Scientist: An aspartate sits in a loop of the target, a Rhizobium phage tail assembly protein, facing the antibody's third VH loop. Here are the sequences.

Target: MTEVVRLTLSKPVTHNEIAYSDLTFREATVGDFMAGDQFKGEISQNVAVLSAISDVPIPAFKKICAADYRRILDATKDILGNA

Starting antibody Fv: VH: QVQLVQSGAEVKKPGSSVKVSCKASGYTFTDYNMHWVRQAPGQGLEWIGYILILGGIAEYNQKFKDKATITADESTNTAYMELSSLRSEDTAVYYCARSTGPFHYWGQGTLVTVSS VL: DIQMTQSPSTLSASVGDRVTITCSASSSTTTVHWYQQKPGKAPKLLIYTISKLLSGVPARFSGSGSGTEFTLTISSLQPDDFATYYCHQTYDGITTFGQGTKVEVK

Colleague: That is target Asp55, numbering sequentially along each chain, without an antibody scheme. All structures and binding outcomes here are computational estimates, and none has been measured. Each design is compared with the baseline, the best so far.

Scientist: What about tryptophan in place of VH Gly55, with tyrosine in place of VL Ser55?

Colleague: The glycine grazes target Met34 and Ala35, and the serine grazes target Glu17. The design ranks far lower, with no reliable binding pose. One or both rings may be too bulky for these margins.

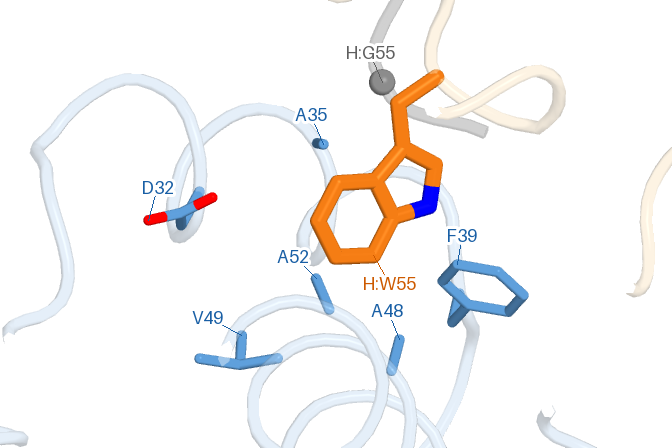
Tryptophan in place of VH Gly55 near target Ala35, Phe39 and Ala52, with the old side chain gray, the new one orange and target residues blue. In every panel, a dashed line is a polar contact in that particular model; the text counts only contacts that most of the models share.

Scientist: And glycine in place of VH Thr100?

Colleague: The threonine's backbone hydrogen-bonds to target Tyr20. Predicted affinity is much higher, and this becomes the baseline. Glycine keeps that bond, so the contacts don't explain the gain; perhaps shedding the side chain lets the loop settle more comfortably.

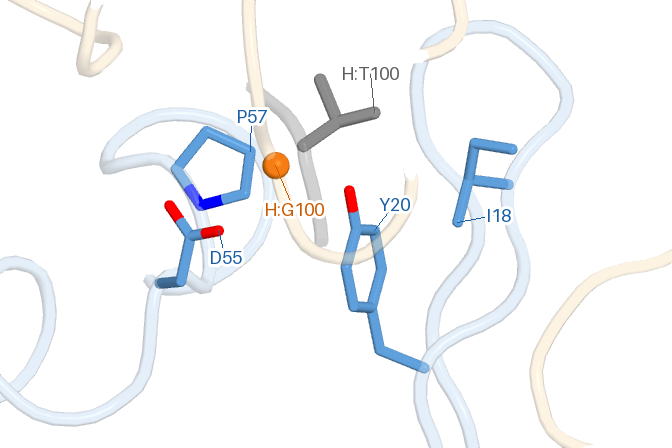
Glycine in place of VH Thr100, with target Ile18, Tyr20, Asp55 and Pro57.

Scientist: What does serine in place of VH Asp31 do?

Colleague: The aspartate rests against target Pro59. Computed binding stays about level, so the baseline stands. Serine makes the same contact, and VH Tyr105 now meets target Asn16. The negative charge seems dispensable.

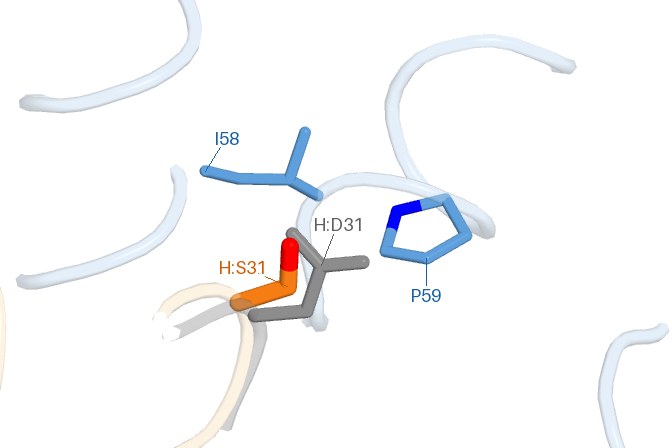
Serine in place of VH Asp31, beside target Ile58 and Pro59.

Scientist: How about glutamate in place of VH Asn33 and leucine in place of VL Gly93?

Colleague: The asparagine lightly touches target Asp55, and the glycine target Arg26. The modelled interface deteriorates sharply. Leucine lies against Arg26, but glutamate only brushes target Ala52. Although VL Thr90 gains a hydrogen bond to Asp55, VH Ser99 and Gly101 each lose one. Putting an acid near Asp55 may be repulsive, though either swap could be responsible.

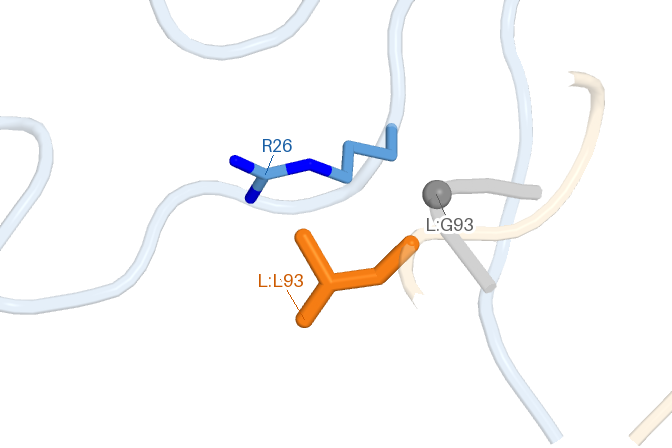
Leucine in place of VL Gly93, beside target Arg26.

Scientist: Suppose we put serine in place of VH Gly101.

Colleague: That glycine's backbone hydrogen-bonds to target Asp55. The design ranks about the same and isn't adopted. Serine keeps the backbone-to-backbone bond, with packing replacing the rest, while VH Asp31 picks up target Ile58. A small side chain apparently fits.

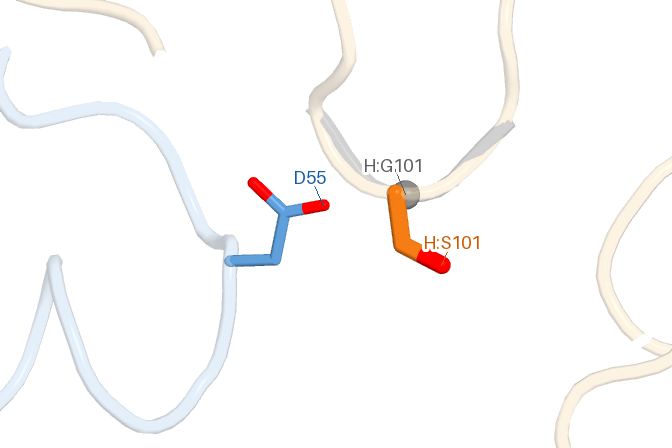
Serine in place of VH Gly101, beside target Asp55.

Scientist: What of arginine in place of VH Asp31, plus phenylalanine in place of VH Tyr32?

Colleague: The aspartate touches target Pro59; the tyrosine lies on target Pro57 and hydrogen-bonds to target His15 and Asn16. Predicted affinity hardly moves, and we keep the baseline. Arginine reaches target Phe39, Ile58 and Pro59, while phenylalanine covers both prolines without the hydrogen bonds. Either the hydroxyl matters little or the added packing compensates.

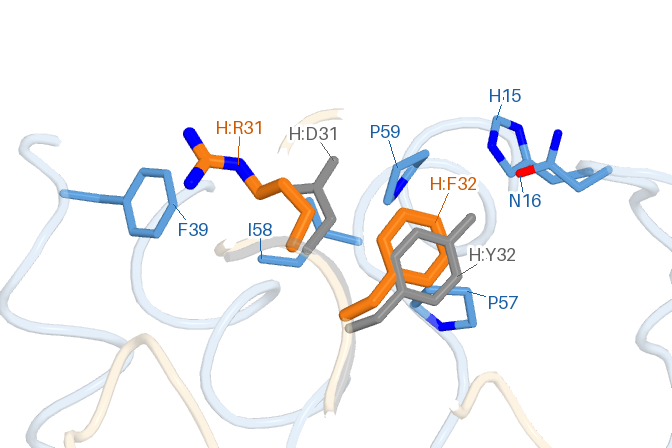
Arginine in place of VH Asp31 and phenylalanine in place of VH Tyr32, with target His15, Asn16, Phe39 and Pro57 to Pro59.

Scientist: And threonine in place of VL Ile50, with alanine in place of VL Asp92?

Colleague: The isoleucine has no consistent target contact, and the aspartate just skims target Arg26. The modelled interface improves, and both swaps enter the baseline. Threonine also stays clear of the target, alanine settles against target Thr2, and VH Arg98 loses its hydrogen bond to target Asn16. Alanine may avoid the cost of partly burying a charge, but the swaps' effects can't be separated.

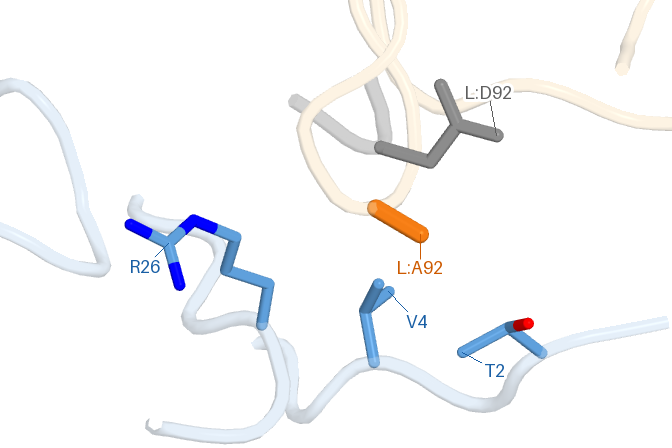
Alanine in place of VL Asp92, with target Thr2, Val4 and Arg26.

Scientist: What happens with arginine in place of VH Pro102 and serine in place of VL Thr30?

Colleague: The proline sits against target Ile18, the threonine against target Arg6. Computed binding goes down steeply. Arginine touches Ile18 and target Tyr20, but serine only grazes Arg6. VH Gly100 also loses a backbone hydrogen bond it makes to target Asp55 in the current baseline. Proline may hold that loop in shape, though the serine could contribute to the drop.

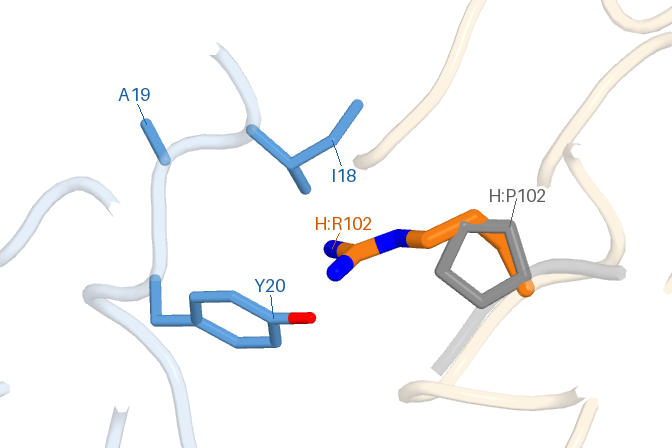
Arginine in place of VH Pro102, with target Ile18, Ala19 and Tyr20.

Scientist: Take arginine in place of VL Tyr91.

Colleague: The tyrosine leans on target Val4 and hydrogen-bonds to the backbone of target Thr2. This design ranks lower. Arginine finds no lasting partner, and the contacts of VL Ala92 with Thr2 and VH Gly100 with target Asp55 disappear. A ring probably suits this strand better than a positive charge near target Arg6.

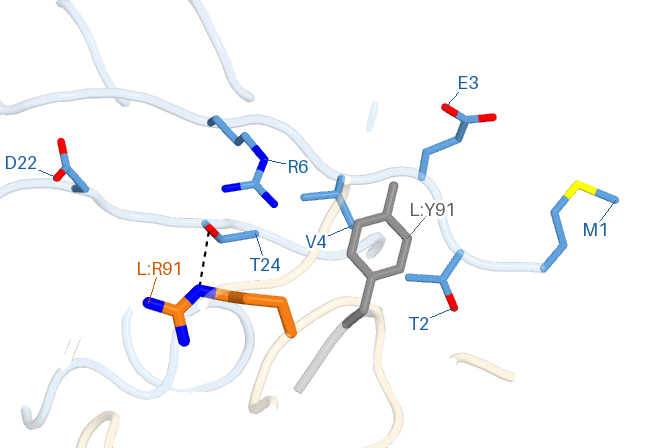
Arginine in place of VL Tyr91, with target Thr2, Val4 and Arg6.

Scientist: How does phenylalanine in place of VH Gly101 fare?

Colleague: The glycine, again, binds target Asp55 through its backbone. Predicted affinity is far lower. The ring presses on Asp55, but both this position and VH Gly100 lose their hydrogen bonds to it, despite new ones elsewhere to target Asn16 and Glu17. Since serine is tolerated, bulk is the likely problem.

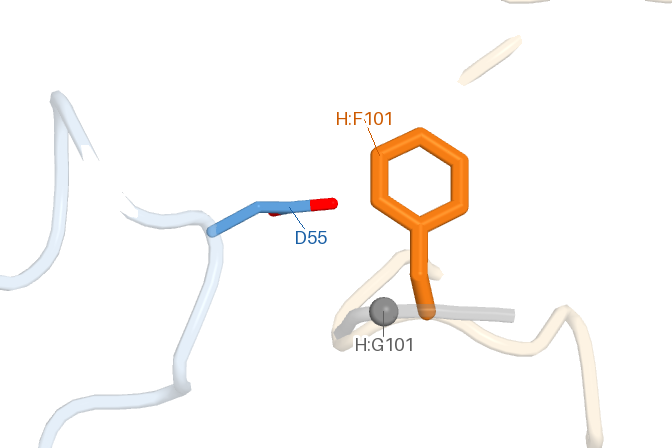
Phenylalanine in place of VH Gly101, beside target Asp55.

Scientist: What about proline in place of VH Ser99 and arginine in place of VH Gly100?

Colleague: Both original residues hydrogen-bond to target Asp55, and the glycine to target Tyr20 too. The design ranks much lower, and no trustworthy pose emerges. Proline cannot donate a hydrogen bond, and arginine may crowd a spot where glycine outperforms threonine; either could disrupt the loop.

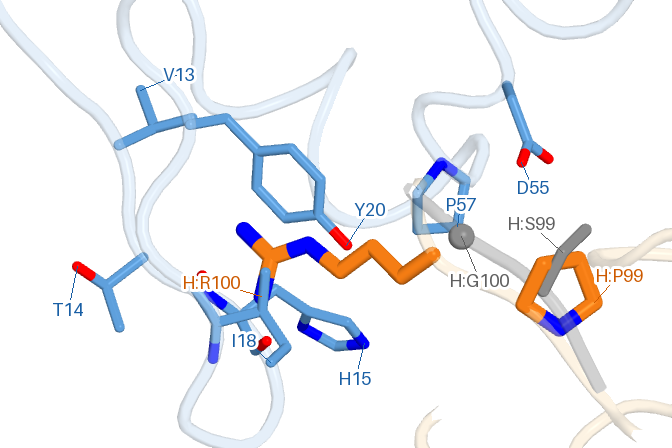
Proline in place of VH Ser99 and arginine in place of VH Gly100, laid onto the earlier design's pose near target Tyr20 and Asp55.

Scientist: And glutamate in place of VL Thr30?

Colleague: The threonine contacts target Arg6. Computed binding is essentially unchanged, so threonine stays. Glutamate forms a salt bridge with Arg6 and a hydrogen bond to target Thr24. These may only repay the cost of pulling charged groups away from water.

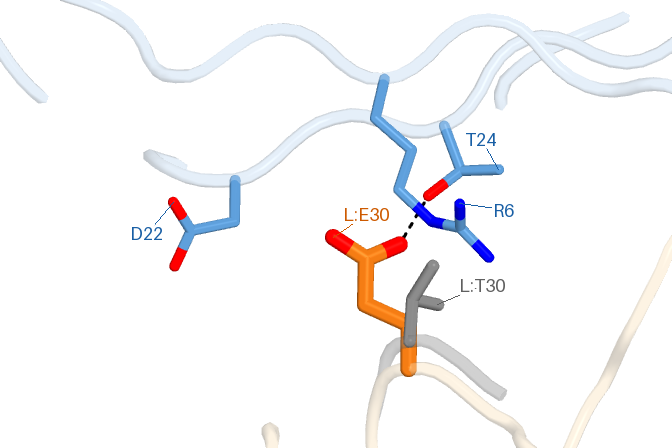
Glutamate in place of VL Thr30, with target Arg6, Asp22 and Thr24.

Scientist: Consider threonine in place of VH Tyr32, with glutamate in place of VH Gly101.

Colleague: The tyrosine engages target His15, Asn16 and Pro57, and the glycine target Asp55. The modelled interface deteriorates. Threonine keeps only Pro57, and glutamate loses the backbone bonds to Asp55, although VH His35 gains a bond to it. Both the missing ring and a larger, like-charged neighbour for Asp55 are plausible causes.

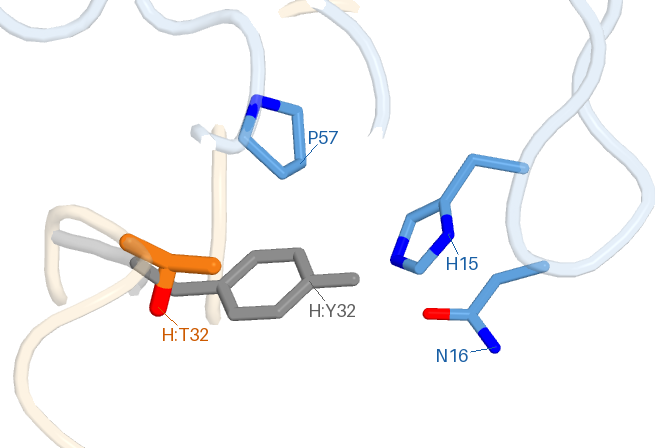
Threonine in place of VH Tyr32, with target His15, Asn16 and Pro57.

Scientist: What if we have leucine in place of VH His104 and leucine in place of VL Tyr48?

Colleague: The histidine brushes target Asn16 to Ile18. The tyrosine, a framework residue, covers target Ile18 and Ala19 and hydrogen-bonds to the Ala19 backbone. Computed binding goes down a long way. The VH leucine skims only Asn16, the VL leucine keeps only Ile18, and VH Gly100 and Gly101 lose bonds to target Asp55. Leucine side chains cannot hydrogen-bond, which may let the antibody shift, but neither swap is isolated.

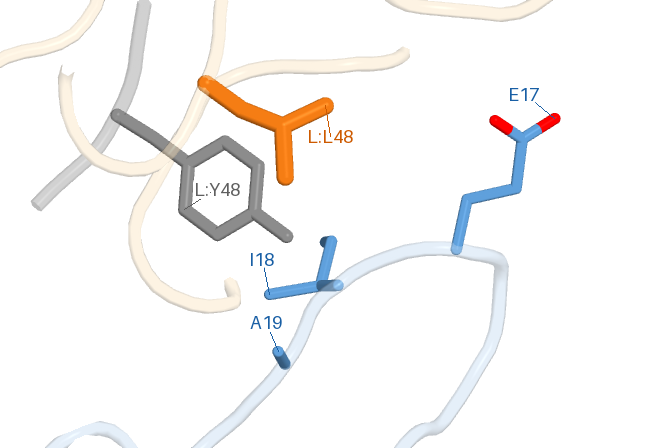
Leucine in place of VL Tyr48, with target Glu17, Ile18 and Ala19.

Scientist: And tyrosine in place of VH Asn33?

Colleague: The asparagine makes glancing contact with target Ala52 and Asp55. Predicted affinity is markedly lower. Tyrosine lies on Ala52 and hydrogen-bonds to its backbone and to target Arg26, but VH Tyr50 loses Arg26 and VH Gly100 loses Asp55. The long side chain seems to gain contacts at its neighbours' expense.

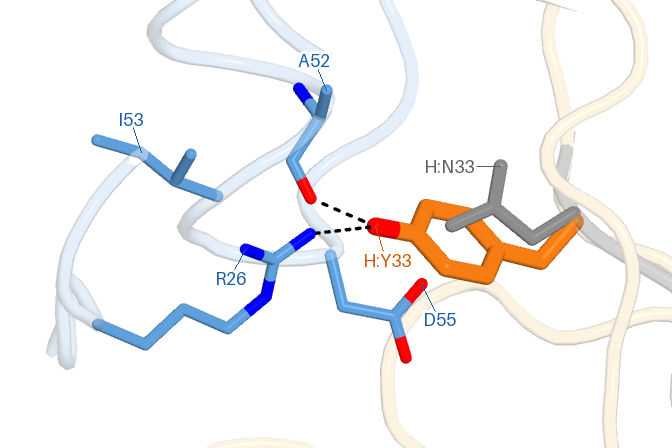
Tyrosine in place of VH Asn33, with target Arg26, Ala52 and Asp55.

Scientist: How about tyrosine in place of VH Leu52 and leucine in place of VL Ala92?

Colleague: The original leucine rests on target Ala52, the alanine on target Thr2. The pair ranks far lower. Tyrosine adds target Ala35, and the new leucine takes over target Val4 from VL Tyr91. The bonds from VH Tyr50 to target Arg26 and VH Gly100 to target Asp55 vanish. Extra bulk at either position may push the partners out of register.

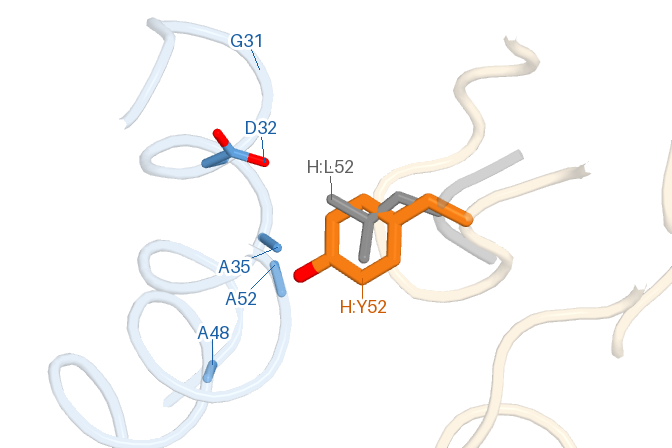
Tyrosine in place of VH Leu52, with target Asp32, Ala35 and Ala52.

Scientist: What about histidine in place of VH Asn33, with glutamate in place of VL Thr31?

Colleague: The asparagine only skims target Ala52 and Asp55, and the threonine has no regular partner. Computed binding goes up, and both swaps join the baseline. Histidine nestles against both residues and hydrogen-bonds to the Ala52 backbone, VH Leu52 gains target Ala35, and glutamate grazes target Asp22. Histidine's smaller ring may fill the gap without tyrosine's disruption, though the glutamate's share is unknown.

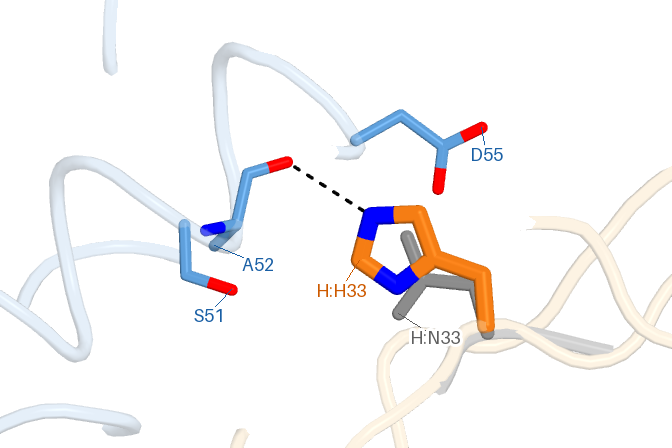
Histidine in place of VH Asn33, with target Ser51, Ala52 and Asp55.

Scientist: And aspartate in place of VH Tyr32, with aspartate in place of VL Thr30?

Colleague: The tyrosine touches target His15, Asn16 and Pro57, the threonine target Arg6. The modelled interface deteriorates badly. The VL aspartate forms a salt bridge with Arg6 and bonds to target Thr24, but the VH aspartate keeps only Pro57, and VH Gly100 loses target Asp55. Since glutamate is tolerated at VL position 30, losing the ring is the likelier cause, though that remains an inference.

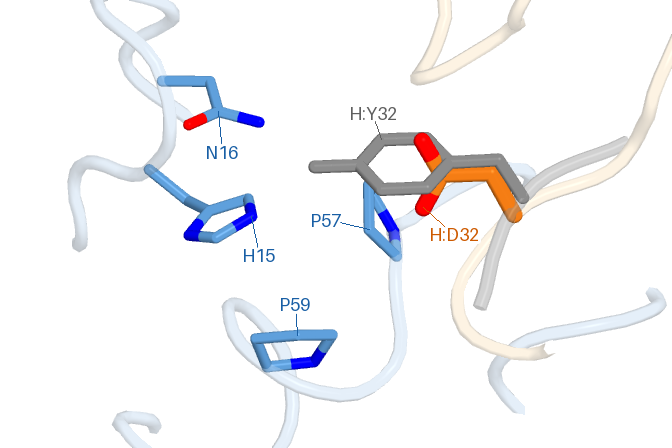
Aspartate in place of VH Tyr32, with target His15, Asn16, Pro57 and Pro59.

Scientist: Which design is best overall?

Colleague: The one carrying VH His33 and Gly100 with VL Glu31, Thr50 and Ala92. It ranks far higher than the start, with a confidently predicted interface.

Its sequences: VH: QVQLVQSGAEVKKPGSSVKVSCKASGYTFTDYHMHWVRQAPGQGLEWIGYILILGGIAEYNQKFKDKATITADESTNTAYMELSSLRSEDTAVYYCARSGGPFHYWGQGTLVTVSS VL: DIQMTQSPSTLSASVGDRVTITCSASSSTTEVHWYQQKPGKAPKLLIYTTSKLLSGVPARFSGSGSGTEFTLTISSLQPDDFATYYCHQTYAGITTFGQGTKVEVK

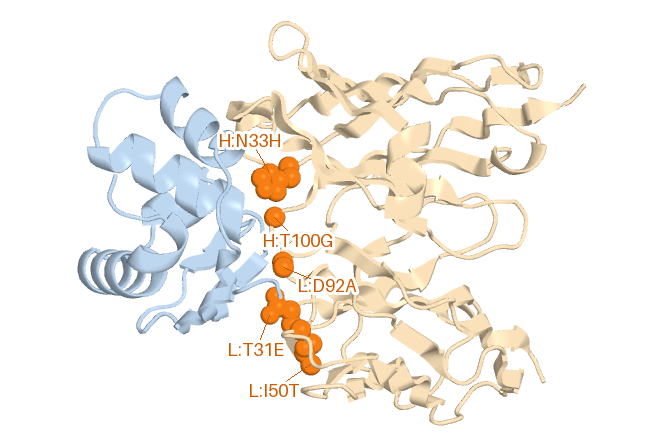
The whole final complex, target pale blue and antibody pale orange, with side chains that differ from the start as orange spheres.

Scientist: So what does this target want from a binder?

Colleague: The predictions favor a compact VH loop hydrogen-bonding to target Asp55 and Tyr20: Ser99, Gly100, glycine or serine at 101, and probably Pro102. Nearby, they favor an aromatic ring at VH 32 over target Pro57 and, tentatively, histidine at VH 33 against target Ala52. VH Leu52, Leu54 and Ile57 supply aliphatic packing on the helical surface, while VH Tyr50 bonds to target Arg26.

On VL, they favor Tyr91 on target Val4 and, with less direct evidence, Tyr48 over target Ile18 and Ala19 and a small residue at 92. VH 31 looks permissive, and a salt bridge from VL 30 brings no predicted gain. Avoid bulky or acidic side chains close to target Asp55, and new contacts that displace the hydrogen bonds around it.